The target was a bacterial protein containing an acyl-CoA thioesterase-like N-terminal HotDog domain, and the binder was a nanobody. Its site lay mostly on target loops, with a few strand and helix residues at the margins. All structures here were computed, and every change in binding is a prediction rather than a measurement.

Target sequence: MHEFNPFSINKPKFLDILGFSDFNLDKDNKTLELKFNASVDLTHSNDTIVQGGFVTAMLDSCMAQLVLALTNGQVNPLTLDINVQFLRPCTVGEILVRAKYIKEGRTIAYTSAELFQNNKIVASATATSKLV

Starting nanobody: QVQLVESGGGLVQPGGSLRLSCAASGFTRNPDLVNWYRQVPGQGLEWVTSIDIDGDTGYADSVKGRFTVSRDNPKSTVSLQMNSLKPEDTGVYYCMALHDDDPDDPHWGQGTQVTVSS

Numbering runs sequentially along each chain, not by an antibody scheme. At the start, the nanobody's CDR2 aspartates faced target Lys120, its CDR3 lay across target Asn46, Thr48, Arg88 and Pro89, and its framework covered target Val92 to Glu94. Substitutions below are always in the nanobody, and the partners they touch belong to the target.

The first mutant combined Asp52 to Ile with Pro103 to Gly. Asp52 had formed salt bridges with Arg88 and Lys120, and Pro103 had rested on Pro89. It ranked worse than the start and could not be placed reliably. Losing a charge beside basic residues could explain that, as could loosening CDR3 with glycine.

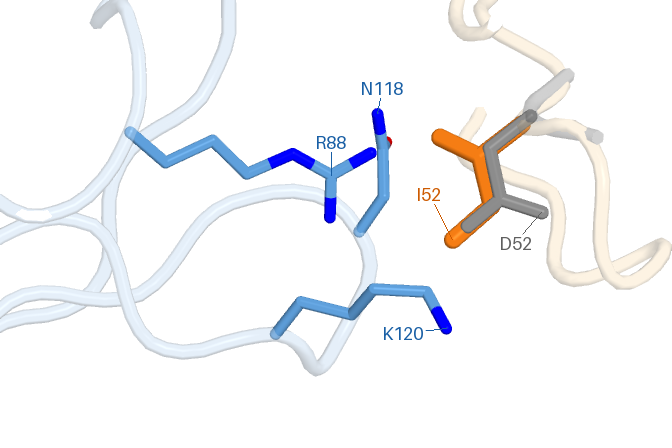
Asp52 to Ile, overlaid on the earlier pose near Arg88, Asn118 and Lys120, with the old side chain gray, the new one orange and target residues blue. These views use one predicted model apiece and draw its polar contacts as dashes; the description keeps to bonds found in a majority of the models.

Asp56 to Glu came with Pro106 to Lys, altering a salt bridge partner of Lys120 and a proline lying against Asn46 and Thr48. The ranking was essentially unchanged, and the start was retained. The nanobody sat differently, with Glu56 only grazing Lys120 and Lys106 against Gln85 and Leu87, so the tie said little about either position in the original pose.

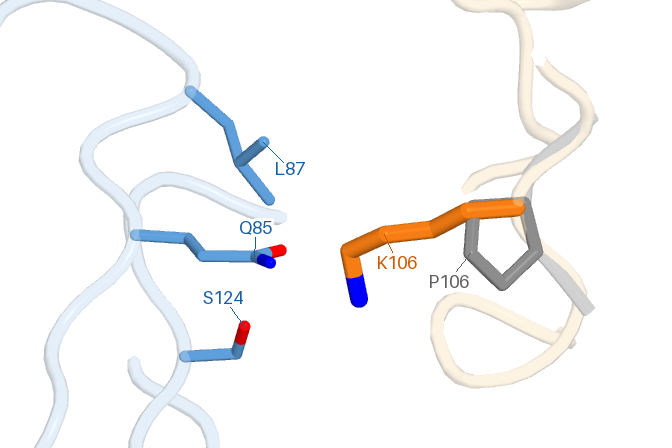
Pro106 to Lys near Gln85, Leu87 and Ser124, with the old binder overlaid on the new pose.

The next mutant carried Asn35 to Asp, Tyr59 to His and Leu98 to Ile. Asn35 had hydrogen-bonded to Thr91, Tyr59 had brushed Glu94, and Leu98 had leaned on Pro89. This was a predicted loss, with no dependable model of the complex. A new charge at Thr91 or altered branching beside Pro89 may have fitted poorly.

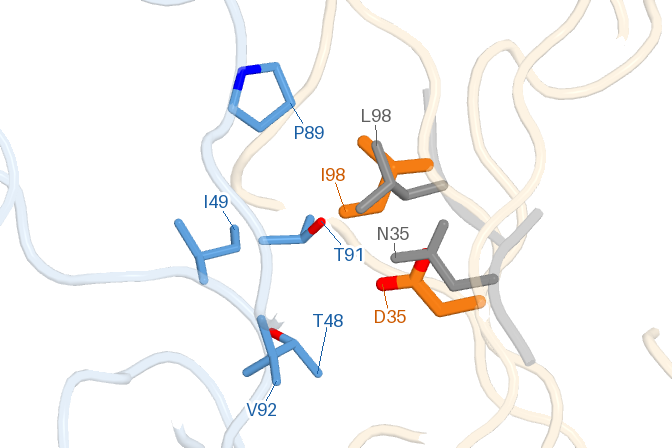
Leu98 to Ile and Asn35 to Asp, with Thr48, Pro89 and Thr91 among the target residues drawn.

Asp32 to Leu, at the fringe of Arg88, was paired with Leu98 to Tyr, at the Pro89 contact. The pair ranked worse, and its placement was uncertain. The space by Pro89 may suit leucine's shape, though an acid near Arg88 had also gone.

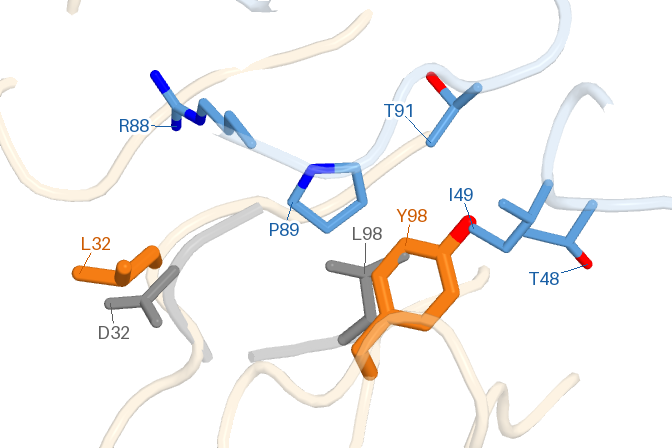
Leu98 to Tyr and Asp32 to Leu, overlaid on the earlier pose near Arg88, Pro89 and Thr91.

Gly58 to Asp, Tyr59 to Phe and Pro106 to Met followed. The first two positions had lightly touched Asn118 and Glu94 respectively, while Pro106 met Asn46 and Thr48. A predicted loss resulted, without a settled binding mode. Asp58 might have been repelled by nearby Glu94.

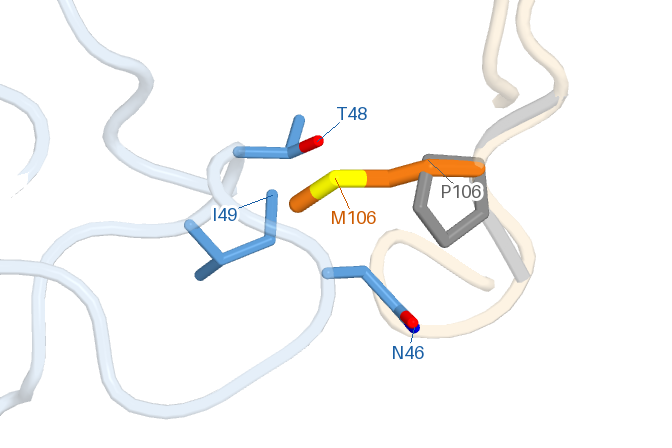
Pro106 to Met, overlaid on the earlier pose beside Asn46, Thr48 and Ile49.

Another mutant joined Ser50 to Tyr, Met96 to Thr and Asp100 to Leu. Ser50 had skimmed Asn118, Met96 had pressed against Thr48, and Asp100 had lain on Arg88 and Pro89, pairing with the arginine's charge. It ranked below the start and gave no trustworthy pose. Crowding at 50, lost packing at 96 and a poor replacement at 100 were all plausible causes.

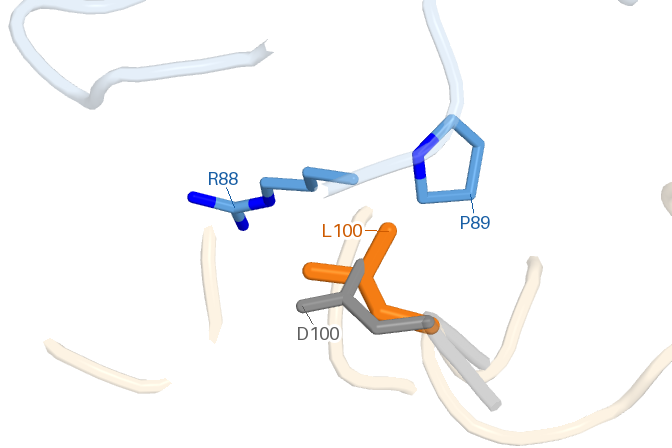
Asp100 to Leu, overlaid on the earlier pose beside Arg88 and Pro89.

Asn35 to Asp was then tried with Tyr59 to Pro, again changing the Thr91 hydrogen bond and the light Glu94 contact. The prediction was a loss, and the docking was unresolved. Asp35 had now appeared in both losing mutants that changed this position, but proline could itself have distorted the strand after CDR2.

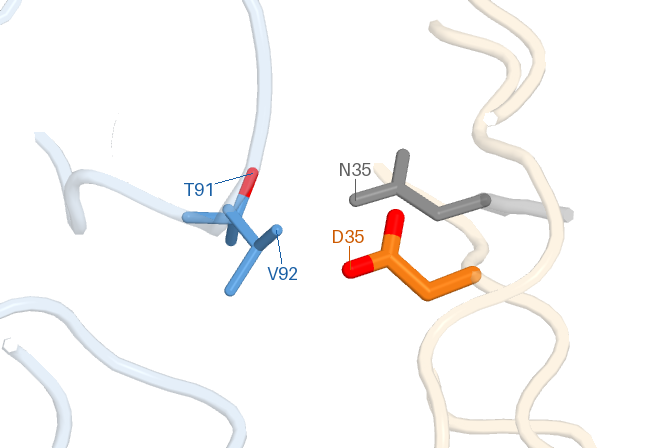
Asn35 to Asp beside Thr91 and Val92.

Asp100 to Tyr and Pro106 to Ser changed the CDR3 contacts with Arg88 and Pro89 and with Asn46 and Thr48. This mutant ranked better, and both substitutions entered the running best. Tyr100 lay against Arg88 and Pro89 without the salt bridge, Ser106 hydrogen-bonded to Asn46 and Thr48, and Pro103 gained contact with Ile49. An aromatic face suits arginine and proline, and replacing proline frees a backbone NH, so either substitution could have helped.

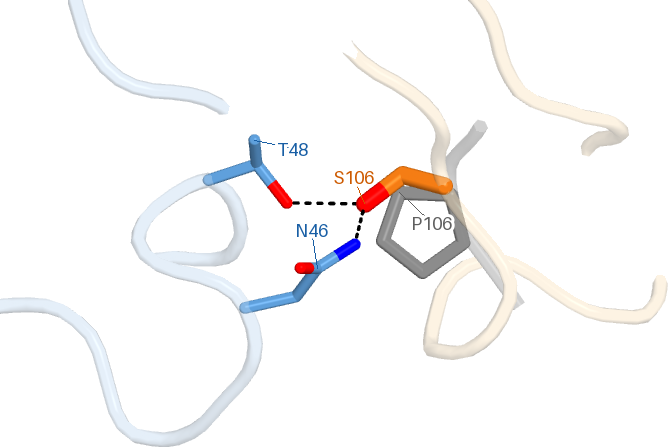
Pro106 to Ser beside Asn46 and Thr48.

On that background came Gly58 to Ser, at the edge of Asn118, and His99 to Asn, which replaced a residue with no persistent partner. The result was a predicted gain, and both were kept. Ser58 hydrogen-bonded to Asn118 and nestled against Glu94, while Asn99 made no lasting contact. Elsewhere, Leu33 met Thr91 as Asn35 let go of it, and Tyr37 touched Val40 and moved its hydrogen bond from the backbone of Val92 to that of Asp47. The small, neutral hydroxyl at 58 seemed the likelier contributor.

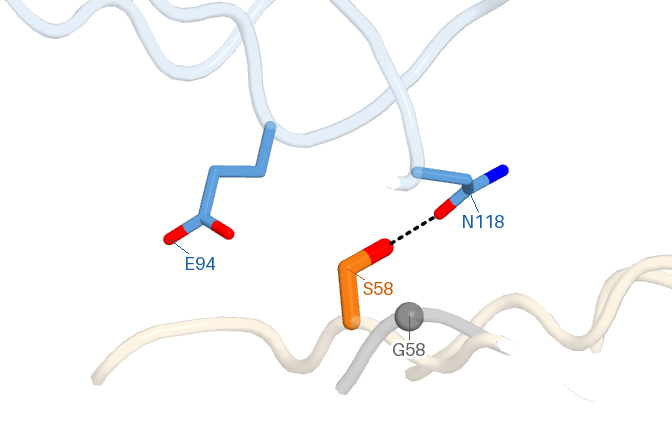
Gly58 to Ser beside Glu94 and Asn118.

Ser58 to Ala, Tyr100 to Asn and Ser106 to Tyr altered the contacts with Glu94 and Asn118, with Arg88 and Pro89, and with Thr48, respectively. The mutant ranked far worse than the running best, and no convincing complex emerged. Removing the hydroxyl, removing the ring and adding bulk by Thr48 could each have contributed.

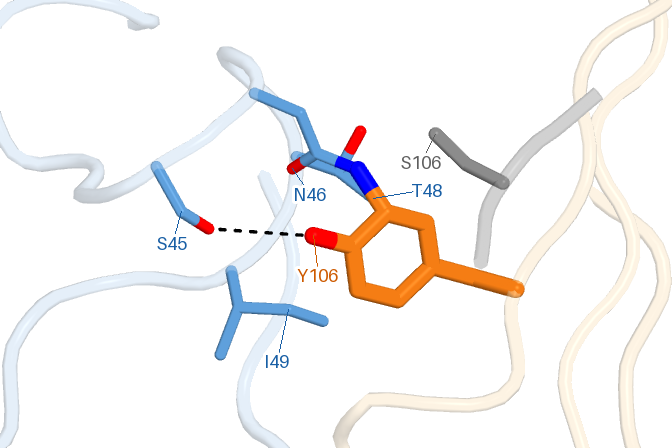
Ser106 to Tyr near Ser45, Asn46, Thr48 and Ile49.

Ile53 to Leu and Asp102 to Asn involved residues that made no sustained contact with the target. The outcome was a predicted loss. Neither new side chain found a partner, and Ser58 lost its packing against Glu94. An indirect effect on loop shape was possible, but the contacts offered little explanation.

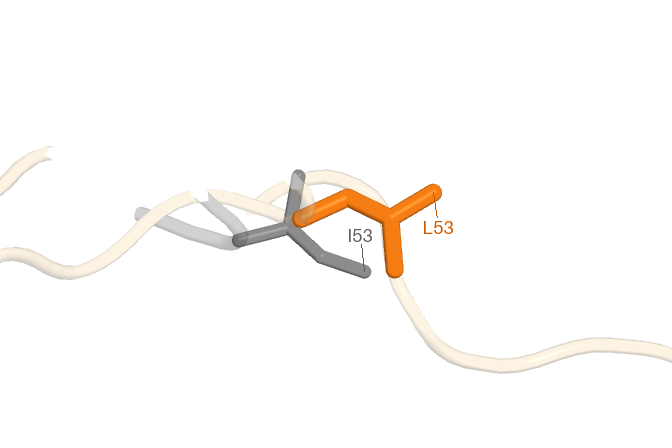
Ile53 to Leu, with no target residue close enough to be drawn.

Next were Asp52 to Glu, Asp104 to Phe and Ser106 to Pro. In the running best, Asp52 paired with Lys120, the backbone of Asp104 bonded to Asn46, and Ser106 touched Thr48. Together they ranked worse. Glu52 formed a salt bridge with Arg88 and merely lay against Lys120, Phe104 reached His44, and Pro106 met Ser45 and Thr48. Tyr37 returned to Val92, and Leu33 gave up Thr91 to Asn35. The new packing apparently did not repay the lost polar bonds to Lys120 and Asn46.

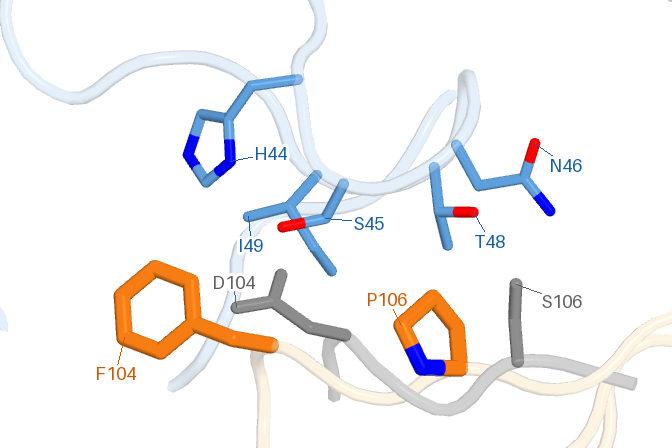
Asp104 to Phe and Ser106 to Pro near His44, Ser45, Asn46 and Thr48.

Pro103 to Phe and Asp104 to Glu replaced a proline that touched Ile49 and Pro89 and its neighbour bonded to Asn46. A large predicted loss followed. Phe103 kept only Pro89, Glu104 scarcely reached Asn46, Tyr37 lost Val40 and Asp47, and Asp56 slipped off Asn118. The original pair probably held CDR3 in a shape that supported the wider interface.

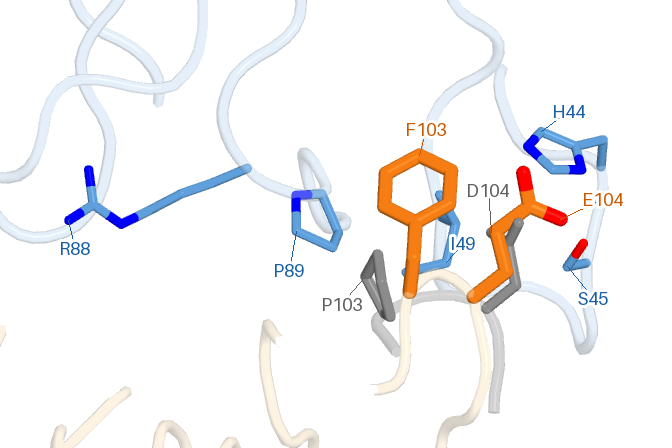
Pro103 to Phe and Asp104 to Glu near Ser45, Ile49 and Pro89, with the old binder overlaid on the new pose.

Asp52 to Glu was also combined with Ser58 to Gln and Tyr100 to Leu, at the contacts with Lys120, with Glu94 and Asn118, and with Arg88 and Pro89. This ranked far worse. Glu52 bridged Arg88 and Lys120 and bonded to Asn118, and Gln58 bonded to Asn118 and the Glu94 backbone, but Leu100 hardly touched its partners. Extra polar contacts thus did not ensure a predicted gain. Losing the ring may have outweighed them, or the longer side chains may have been strained.

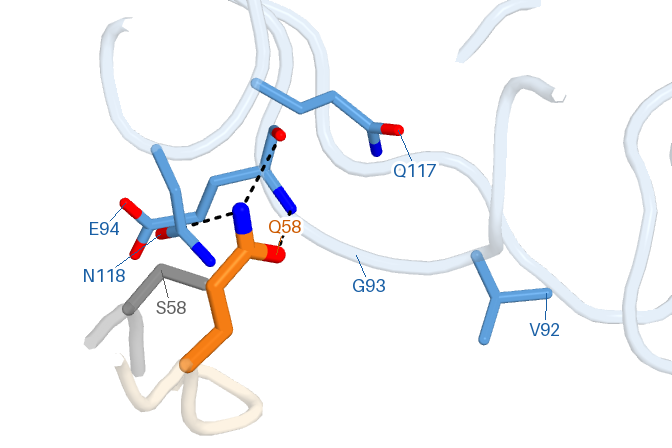
Ser58 to Gln near Val92, Glu94, Gln117 and Asn118.

Ser50 to Asn, Thr57 to Ser and Asp102 to Asn came together. Ser50 had just reached Val92 and Asn118, Thr57 had grazed Asn118, and Asp102 had no regular partner. The mutant ranked better and became the running best. Asn50 hydrogen-bonded to Asn118, while Ser57 stayed peripheral and Asn102 remained free; Trp47 lost Glu94 and Trp108 lost Asp47. The amide's extra reach at 50 was the most evident explanation, especially as Asn102 had also appeared in a losing mutant.

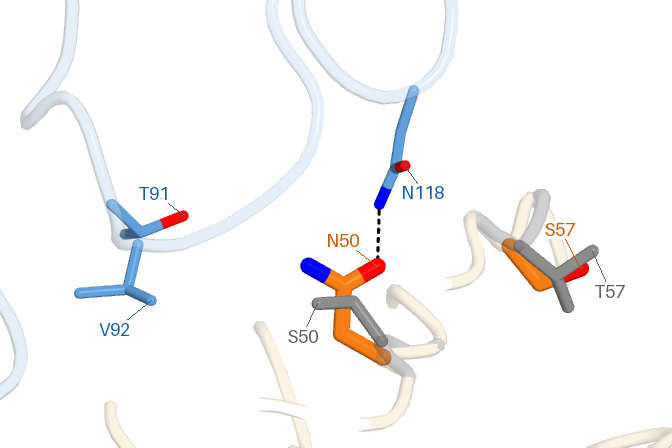
Ser50 to Asn and Thr57 to Ser near Thr91, Val92 and Asn118.

Asn50 to Ser, Ser58 to Asp and Asp104 to Asn then changed the residues hydrogen-bonded to Asn118 and the one bonded to Ser45 and Asn46. The predicted loss was large, and the pose could not be established. Ser50 had been tolerated before, so suspicion fell more on an acid beside Glu94 or the missing carboxylate at 104.

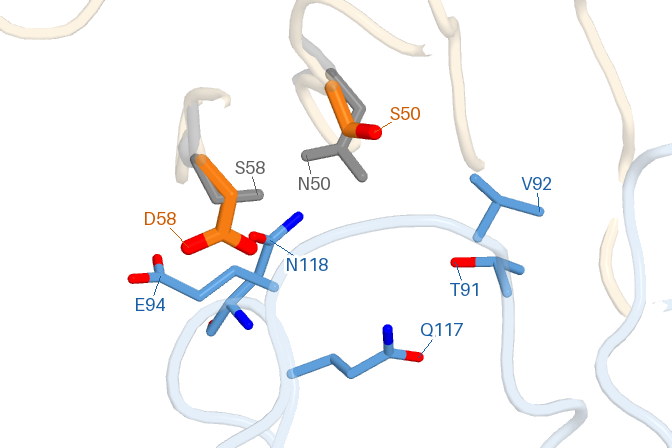
Ser58 to Asp and Asn50 to Ser, overlaid on the earlier pose near Glu94, Gln117 and Asn118.

The overall best therefore carried Asn50, Ser57, Ser58, Asn99, Tyr100, Asn102 and Ser106. It ranked far better than the start, with a moderately confident predicted interface.

Final nanobody: QVQLVESGGGLVQPGGSLRLSCAASGFTRNPDLVNWYRQVPGQGLEWVTNIDIDGDSSYADSVKGRFTVSRDNPKSTVSLQMNSLKPEDTGVYYCMALNYDNPDDSHWGQGTQVTVSS

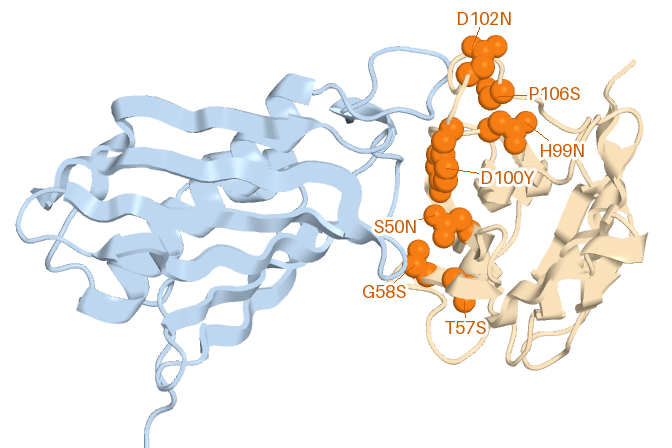
The final complex, with the target pale blue, the binder pale orange and side chains that differ from the start as orange spheres.

Because substitutions always came in groups, the preferences at single positions remain inferences. In CDR2, the predictions favored aspartates at 52, 54 and 56 around target Lys120, with short, neutral hydrogen-bonding groups, Asn50 and Ser58, at target Asn118. In CDR3, they favored an aromatic Tyr100 over target Arg88 and Pro89, Pro103 against target Ile49 and Pro89, Asp104 at target Ser45 and Asn46, and a small serine at 106. Binder Leu33, Trp47 and Met96 supplied packing against target Thr91, Val92 and Thr48, while binder Tyr37 bonded to the target Asp47 backbone. The changes to avoid, each seen only in mutants with predicted losses, were an acid at 35 or 58, glutamate or isoleucine at 52, leucine or asparagine at 100, and the replacements tried for Leu98, Pro103 and Asp104.